Nanobody substitutions against an AlpA family phage regulatory protein

The target is an AlpA family phage regulatory protein from Rhodocyclales.

Target sequence: MQTPSIPSHEKVAALEKVPHAAKRMGMSTCSAYREIKAGRLGPLVKVGERASALPSAAVDAWIQARIDEAQGVAK

Starting nanobody, numbered sequentially along the chain: DVQLVESGGGLVQPGGSLRLSCAASGFTFSTYTMGWFRQAPGKEREFIGAIWPGNGFVYYAVSEKGRFTISRDNSKNTLYLQMNSLRPEDTAVYYCAADDAGYTISTDSADYNYWGQGTLVTVSS

A model of the two together, with the target as the first chain:
């Protein structure tokens, strides 16, 4: 599908564990929890009594924001 | 006192669209997780999605598959649910809910502190 306008029925919310997200973000699990508590990463999603996890889309957005900052910092 | 008041429900034909509103008062709207649930006759209340106050991320139930869009306007203390491509199985009473749970969104209705009275959506030809 096209890059920015993915048909919504192809986008299913996926959850990933915090250690897995931290690896994708290039940081320690401890640092990822600091981002969550600061409100820059999140939310944690609780489904019933299961352990909380991060939406993969939230992790993707965090990563994209860091890429955008790097490109905008050139001045 | 806390009040949540839904509006915008009604009768719509299959394939149609509706936008629901939830007017909130009595709490600091911008710091609460706001969610939408629905309850069809004879069924348990079902999580639709919620918007987190931190970065404004919206988590949707898998069953909605992008037909619904949740947004909030903190300046108007109002939560919205845009529903597209409506189907007869979307017929339900739709409720908005609020939760002050910090950095977590819950899909469990028992975790939400405040509820509206609901607005009925009927999808029928």
């Amino acid at each position: 599908m096209q890059t920015p306008s993915i048909p919504s029925h192809e986008k299913v919310a996926a959850l990933e564990k915090v250690p897995h997200a931290a690896k994708r973000m290039g940081m320690s699990t401890c640092s990822a929890y600091r981002e969550i508590k600061a409100g820059r990463l999140g939310p944690l999603v609780k489904v019933g009594e299961r352990a909380s996890a991060l939406p993969s889309a939230a992790v993707d957005a965090w990563i994209q924001a860091r890429i955008d900052e790097a490109q905008g910092v050139a001045k | 006192d806390v009040q949540l008041v839904e509006s915008g429900g009604g009768l719509v034909q299959p394939g149609g669209s509706l936008r629901l509103s939830c007017a909130a008062s009595g709490f600091t709207f911008s710091t609460y997780t706001m969610g939408w649930f629905r309850q069809a006759p004879g069924k348990e209340r079902e999580f639709i999605g919620a918007i987190w106050p931190g970065n404004g991320f919206v988590y949707y139930a898998v069953s909605e598959k992008g037909r619904f869009t949740i947004s909030r306007d903190n300046s108007k203390n109002t939560l919205y649910l845009q529903m597209n491509s409506l189907r007869p199985e979307d017929t339900a009473v739709y409720y908005c809910a609020a939760d002050d749970a910090g950095y977590t969104i819950s899909t469990d209705s028992a975790d939400y502190n405040y509820w509206g009275q609901g607005t009925l959506v009927t999808v029928s030809s």

All structures and binding effects described here are computed by a model, and none is measured.

1. Q: Binder residues D108 and A110, both in CDR3, have no lasting contact with the target. What do D108L and A110K do together? A: The pair is predicted to improve binding, and this design becomes the incumbent, on which steps build until it is bettered. L108 rests against target G48 and E49, while K110 forms a salt bridge with E49 despite lying near the positive target K46. Binder N55 loses its hydrogen bond to the backbone of target G42. Removing a negative charge and adding a positive one near E49 plausibly helps, though neither substitution is tested alone.

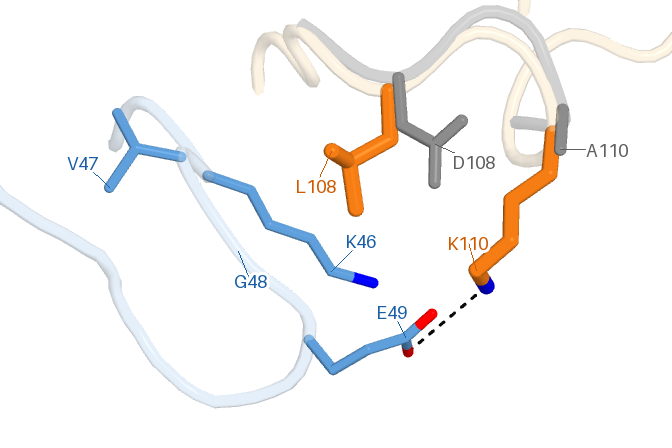
D108L and A110K beside target K46 to E49, with old side chains gray, new ones orange and target residues blue. Dashes in these pictures mark polar contacts in a single prediction; only those that persist from model to model count as bonds in the text.

2. Q: In CDR2, G54 makes no consistent target contact. How does G54R fare? A: Computed binding goes up, and R54 joins the incumbent. The arginine reaches target G39, so the gain may come from a long side chain spanning a gap that glycine leaves open.

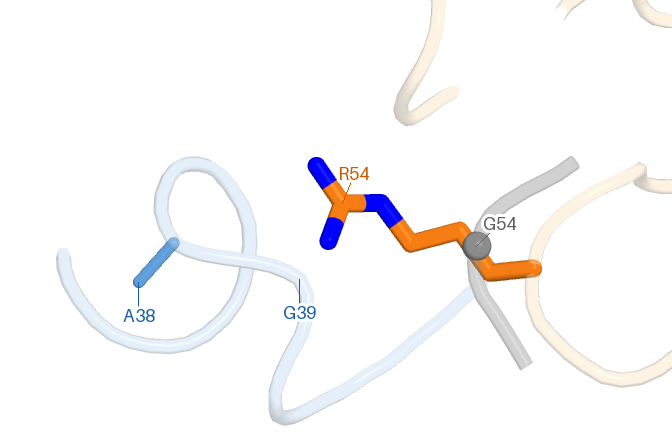
G54R with target A38 and G39.

3. Q: T107 in CDR3 pairs its backbone with that of target K46 and makes a further hydrogen bond to the same backbone. What follows from T107V? A: Computed binding is essentially unchanged, and the incumbent stays. Valine keeps the backbone pairing and touches target V47. This nonpolar contact may offset the loss of the threonine hydroxyl's hydrogen bond.

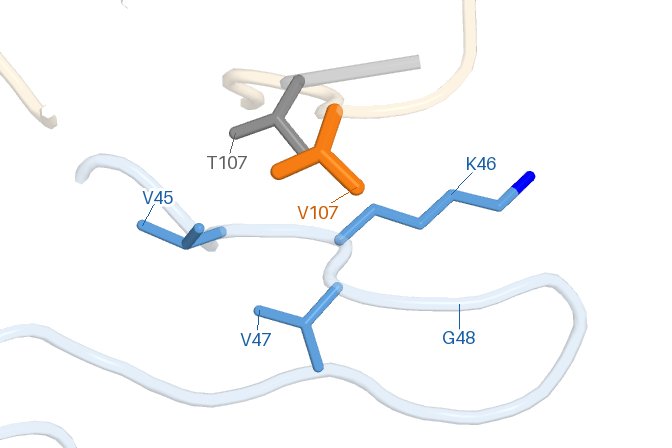
T107V with target V45, K46, V47 and G48.

4. Q: Binder R54 lies against target G39. What is the effect of R54K? A: Predicted binding holds level, so the incumbent keeps arginine. Lysine only grazes G39, which suggests that a long, positive side chain matters more here than that particular contact.

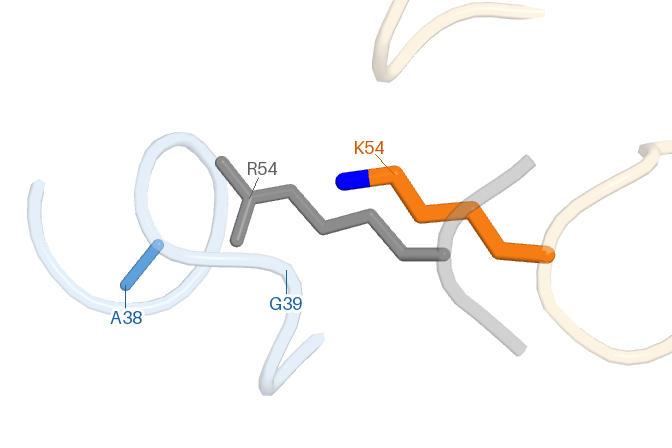
R54K near target A38 and G39.

5. Q: W52 in CDR2 covers target G42 and P43. What happens with W52L? A: The substitution is predicted to leave binding about the same and is not adopted. Leucine still meets P43, but the binder shifts: its F57 trades target P55 for G42, and its R54 leaves target G39. A smaller hydrophobic residue appears sufficient here.

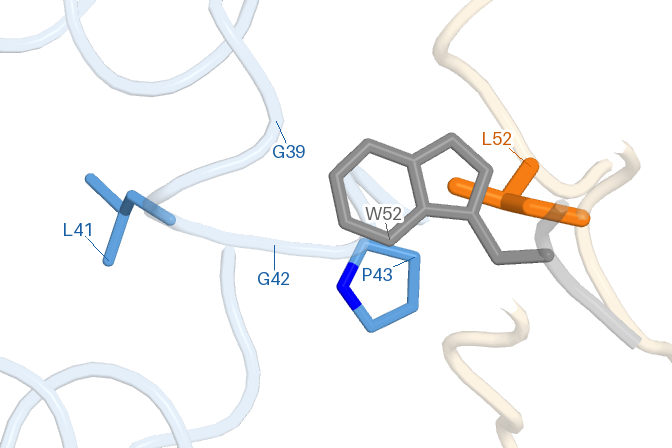
W52L with target G39, L41, G42 and P43.

6. Q: In CDR3, K110 forms a salt bridge with target E49, and D111 forms one with target K46. What do K110Y and D111Q do? A: They are predicted to impair binding, and the incumbent stands. Y110 merely brushes E49, and Q111 scarcely reaches K46. Losing the complementary charges is the likely cause, although the share of each substitution is unknown.

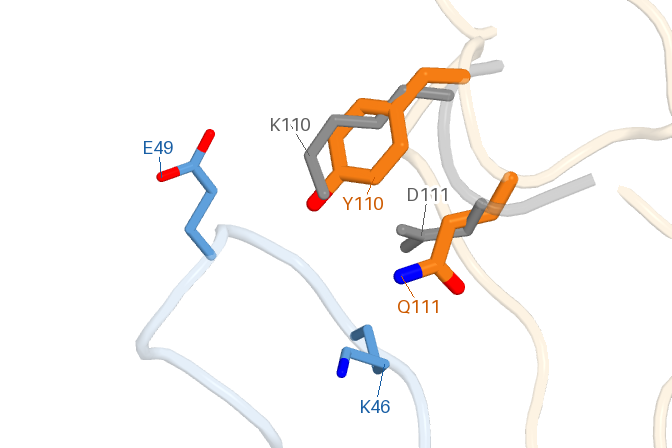
K110Y and D111Q with target K46 and E49.

7. Q: In CDR3, Y103 contacts target I36 and K37 and pairs with the L44 backbone, while T107 and D111 both hold target K46. How do Y103F, T107Y and D111S fare? A: Computed binding goes down, and none is kept. F103 preserves the tyrosine's contacts, but Y107 lies against target V45 without the K46 hydrogen bonds, and S111 loses the salt bridge. The binder shifts, bringing its F57 onto target A57 and A58. The loosened hold on K46 seems a likelier cause than the change at 103.

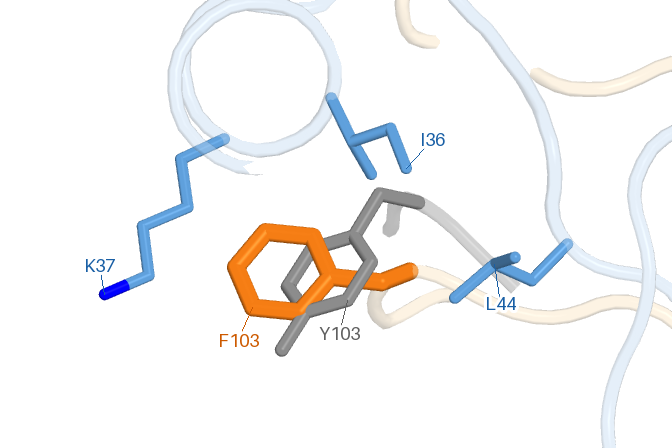
Y103F with target I36, K37 and L44.

8. Q: T104 in CDR3 touches target L44, and binder L108 sits against target K46, G48 and E49. What comes of T104I with L108F? A: The pair is predicted to diminish binding and is set aside. I104 still touches L44. F108 contacts K46, V47 and G48 but not E49, and binder K110 fits less closely against E49. The ring may suit this spot less well than leucine, though a cost from I104 cannot be excluded.

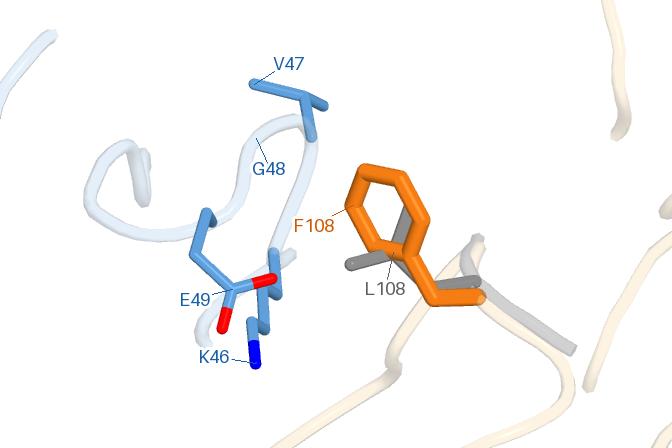
L108F with target K46, V47, G48 and E49.

9. Q: In CDR2, W52 contacts target G42 and P43, F57 contacts P43 and P55, and Y59 contacts A13, L15 and V45. What do W52N, F57D and Y59L do? A: Computed binding goes down sharply, and the incumbent remains. The model cannot place the binder reliably, so no new contacts can be read. These aromatic residues cover a largely nonpolar surface, and smaller replacements, some polar or charged, probably match it poorly.

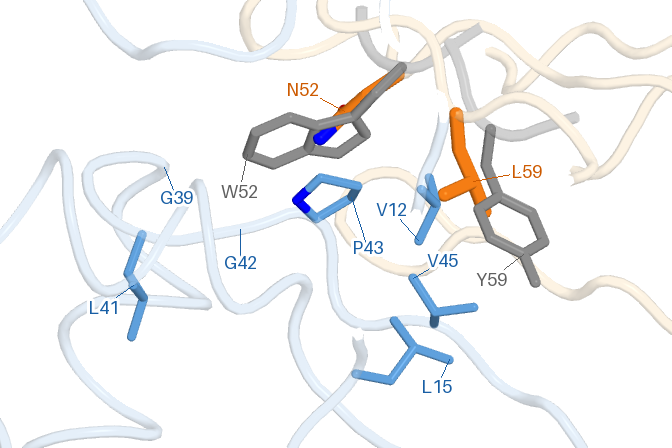
Y59L and W52N with target V12, L15, G42, P43 and V45 among the residues drawn.

10. Q: Binder W52 rests on target G42 and P43, N55 in CDR2 grazes G42, and S106 in CDR3 grazes target K46. What is the result of W52I, N55T and S106W? A: Together they are predicted to impair binding severely and are dropped. No dependable arrangement of the complex emerges, so contacts cannot explain the loss. Since leucine is tolerated at 52, crowding by W106 is a reasonable suspect, but the branched I52 or T55 could also contribute.

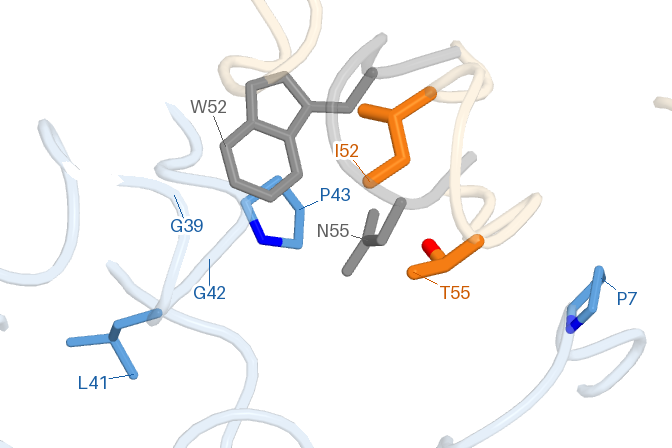
W52I and N55T with target P7, G39, L41, G42 and P43.

11. Q: In CDR3, Y103 lies on target I36 and K37, I105 touches target P43 and pairs with the L44 and K46 backbone, and K110 bridges to target E49. How do Y103N, I105V and K110R fare? A: Computed binding is about level, leaving the incumbent in place. N103 keeps the old contacts and adds a hydrogen bond to the K37 backbone, V105 does what isoleucine does, and R110 retains the salt bridge. Each replacement apparently preserves the essential job of its position.

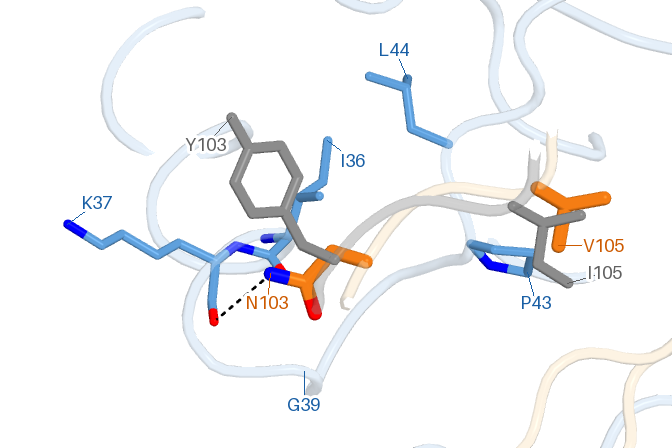
Y103N and I105V with target I36, K37, G39, P43 and L44.

12. Q: Binder S106 lightly touches target K46, and L108 lies along target K46, G48 and E49. What happens with S106T and L108K? A: This step is predicted to diminish binding and is not carried forward. Neither new residue keeps a stable contact. The binder moves, and its T107 loses the hydrogen bonds to K46, although CDR2 gains some to the target backbone at K37 and G42. Lysine at 108 may be repelled by K46, or the extra methyl group at 106 may disturb the backbone pairing.

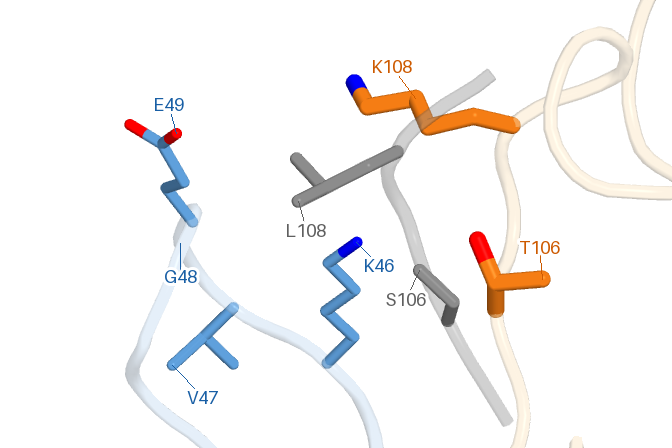
L108K and S106T with target K46 to E49.

13. Q: Binder T107 hydrogen-bonds to the target K46 backbone, next to L108 on target K46, G48 and E49. What do T107M and L108D do? A: Computed binding goes down steeply, and the incumbent is retained. In a shifted complex, M107 hardly reaches K46, D108 has no lasting contact, and binder K110 loses its salt bridge to E49. Aspartate probably both removes a nonpolar contact and repels E49, while methionine may add to the disruption.

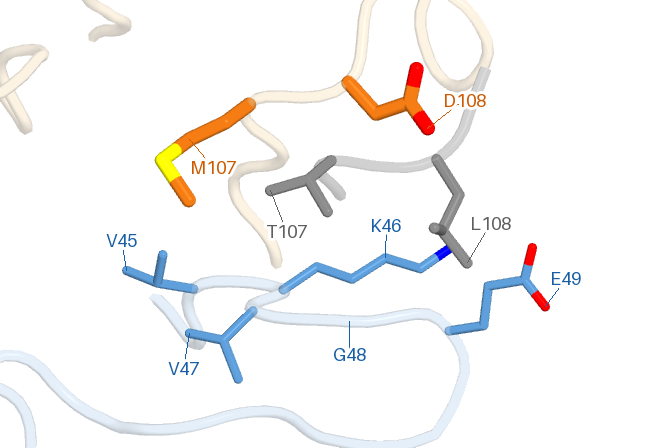
T107M and L108D with target V45 to E49.

14. Q: Binder I105 touches target P43 and makes backbone hydrogen bonds with L44 and K46. What is the effect of I105Y? A: It is predicted to impair binding, so isoleucine stays. Tyrosine keeps these interactions and also reaches target V45, so the contacts alone do not explain the loss. The binder does shift, and with valine tolerated in step 11, the ring may simply be too bulky.

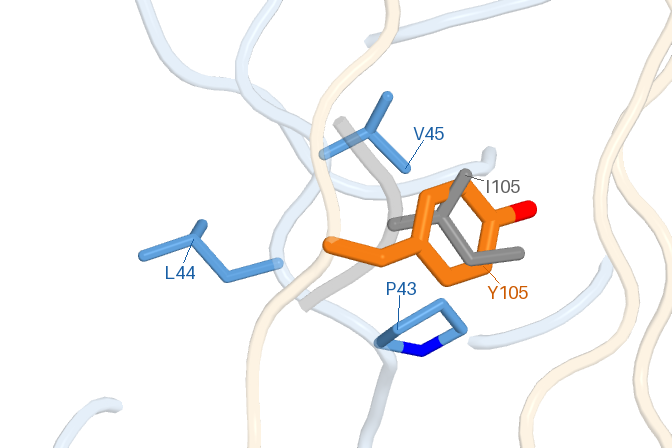
I105Y with target P43, L44 and V45.

15. Q: Binder Y103 leans on I36 and K37 in a target helix and pairs with the L44 backbone. What follows from Y103M? A: Predicted binding is much the same, and the incumbent keeps tyrosine. Methionine maintains those interactions. Elsewhere, binder R54 and N55 gain hydrogen bonds to the target backbone, while Y59 loses contact with target A13. Together with N103 in step 11, this suggests that position 103 needs no aromatic ring.

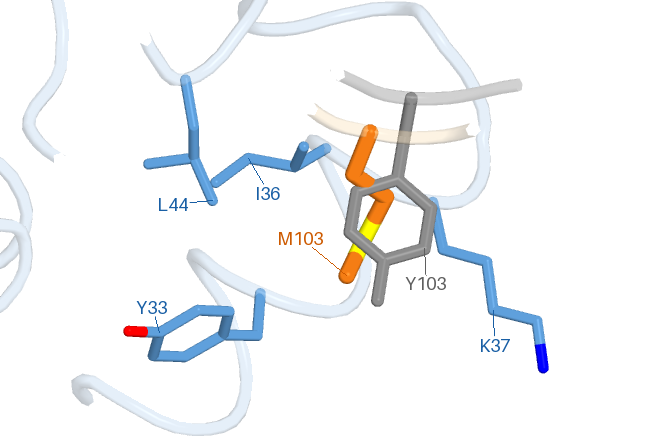
Y103M with target Y33, I36, K37 and L44.

16. Q: Binder S106 skims target K46, and D111 forms a salt bridge with it. How do S106M and D111L fare? A: They are predicted to diminish binding greatly, and neither is kept. The binder's placement is too uncertain for contacts to be assigned. Putting hydrophobic side chains around a lysine while removing its acidic partner is probably unfavorable, and bulk at 106 may also matter.

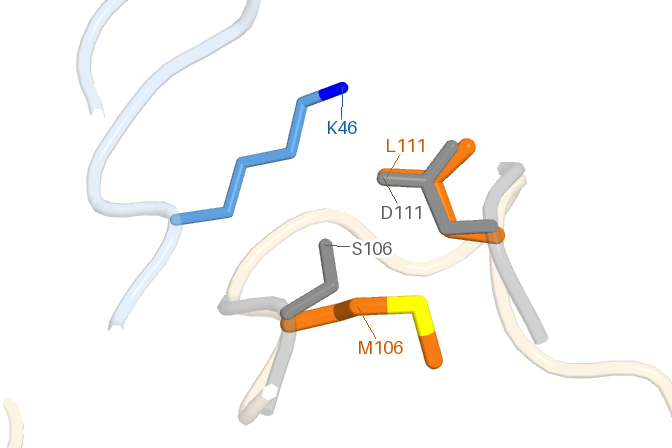
D111L and S106M with target K46.

17. Q: In CDR3, T104 touches target L44, T107 hydrogen-bonds to the target K46 backbone, and S109 has no regular contact. What comes of T104Q, T107V and S109P? A: The combination is predicted to boost binding and becomes the incumbent. Q104 stays on L44, V107 keeps the backbone pairing and meets target V47, and P109 makes no lasting contact. Because T107V alone is neutral in step 3, the gain presumably involves Q104, P109 or their interplay with V107. Proline might stiffen the loop in a useful shape, but the contacts do not settle this.

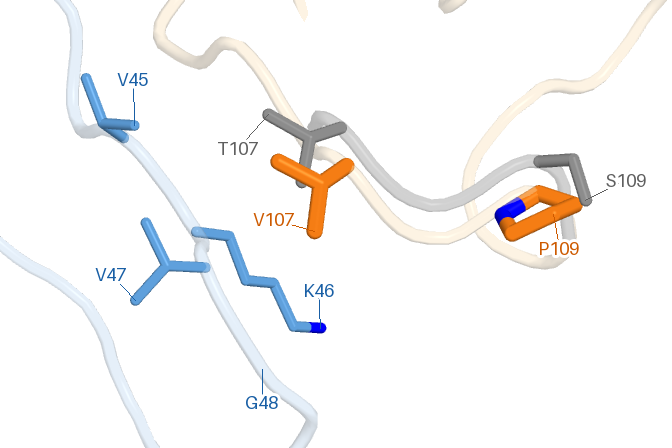
T107V and S109P with target V45 to G48.

The best design overall is the incumbent from step 17, carrying G54R, T104Q, T107V, D108L, S109P and A110K. It is predicted to bind far better than the starting nanobody, with moderate confidence in the modelled interface.

Final sequence: DVQLVESGGGLVQPGGSLRLSCAASGFTFSTYTMGWFRQAPGKEREFIGAIWPRNGFVYYAVSEKGRFTISRDNSKNTLYLQMNSLRPEDTAVYYCAADDAGYQISVLPKDYNYWGQGTLVTVSS

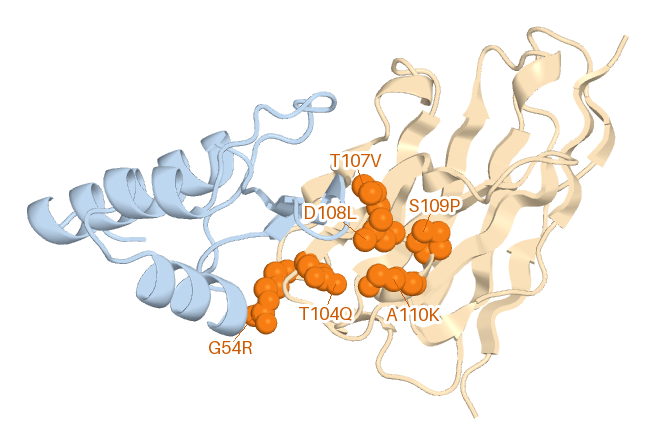
The whole final complex, with the target pale blue, the binder pale orange and side chains that differ from the start as orange spheres.

The predictions favor a binder whose CDR3 runs along the target strand, with positions 103, 105 and 107 making backbone hydrogen bonds to target L44 and K46. Compact, branched side chains suit 105 (isoleucine or valine) and 107 (threonine or valine), whereas 103 accepts varied chemistry. Further along, they favor leucine at 108, a positive residue at 110 facing target E49, and aspartate at 111 facing target K46. Q104 and P109 are supported only together with V107.

In CDR2, the predictions favor hydrophobic cover for target L15, P43, V45 and P55, supplied by tryptophan or leucine at 52 alongside F57 and Y59. Arginine or lysine suits 54, near target G39.

They disfavor tyrosine at 105 and, on the evidence of combined substitutions, larger residues at 106 or 107, a charged or aromatic residue at 108, loss of the acid at 111, and wholesale replacement of the CDR2 aromatics with smaller or polar side chains.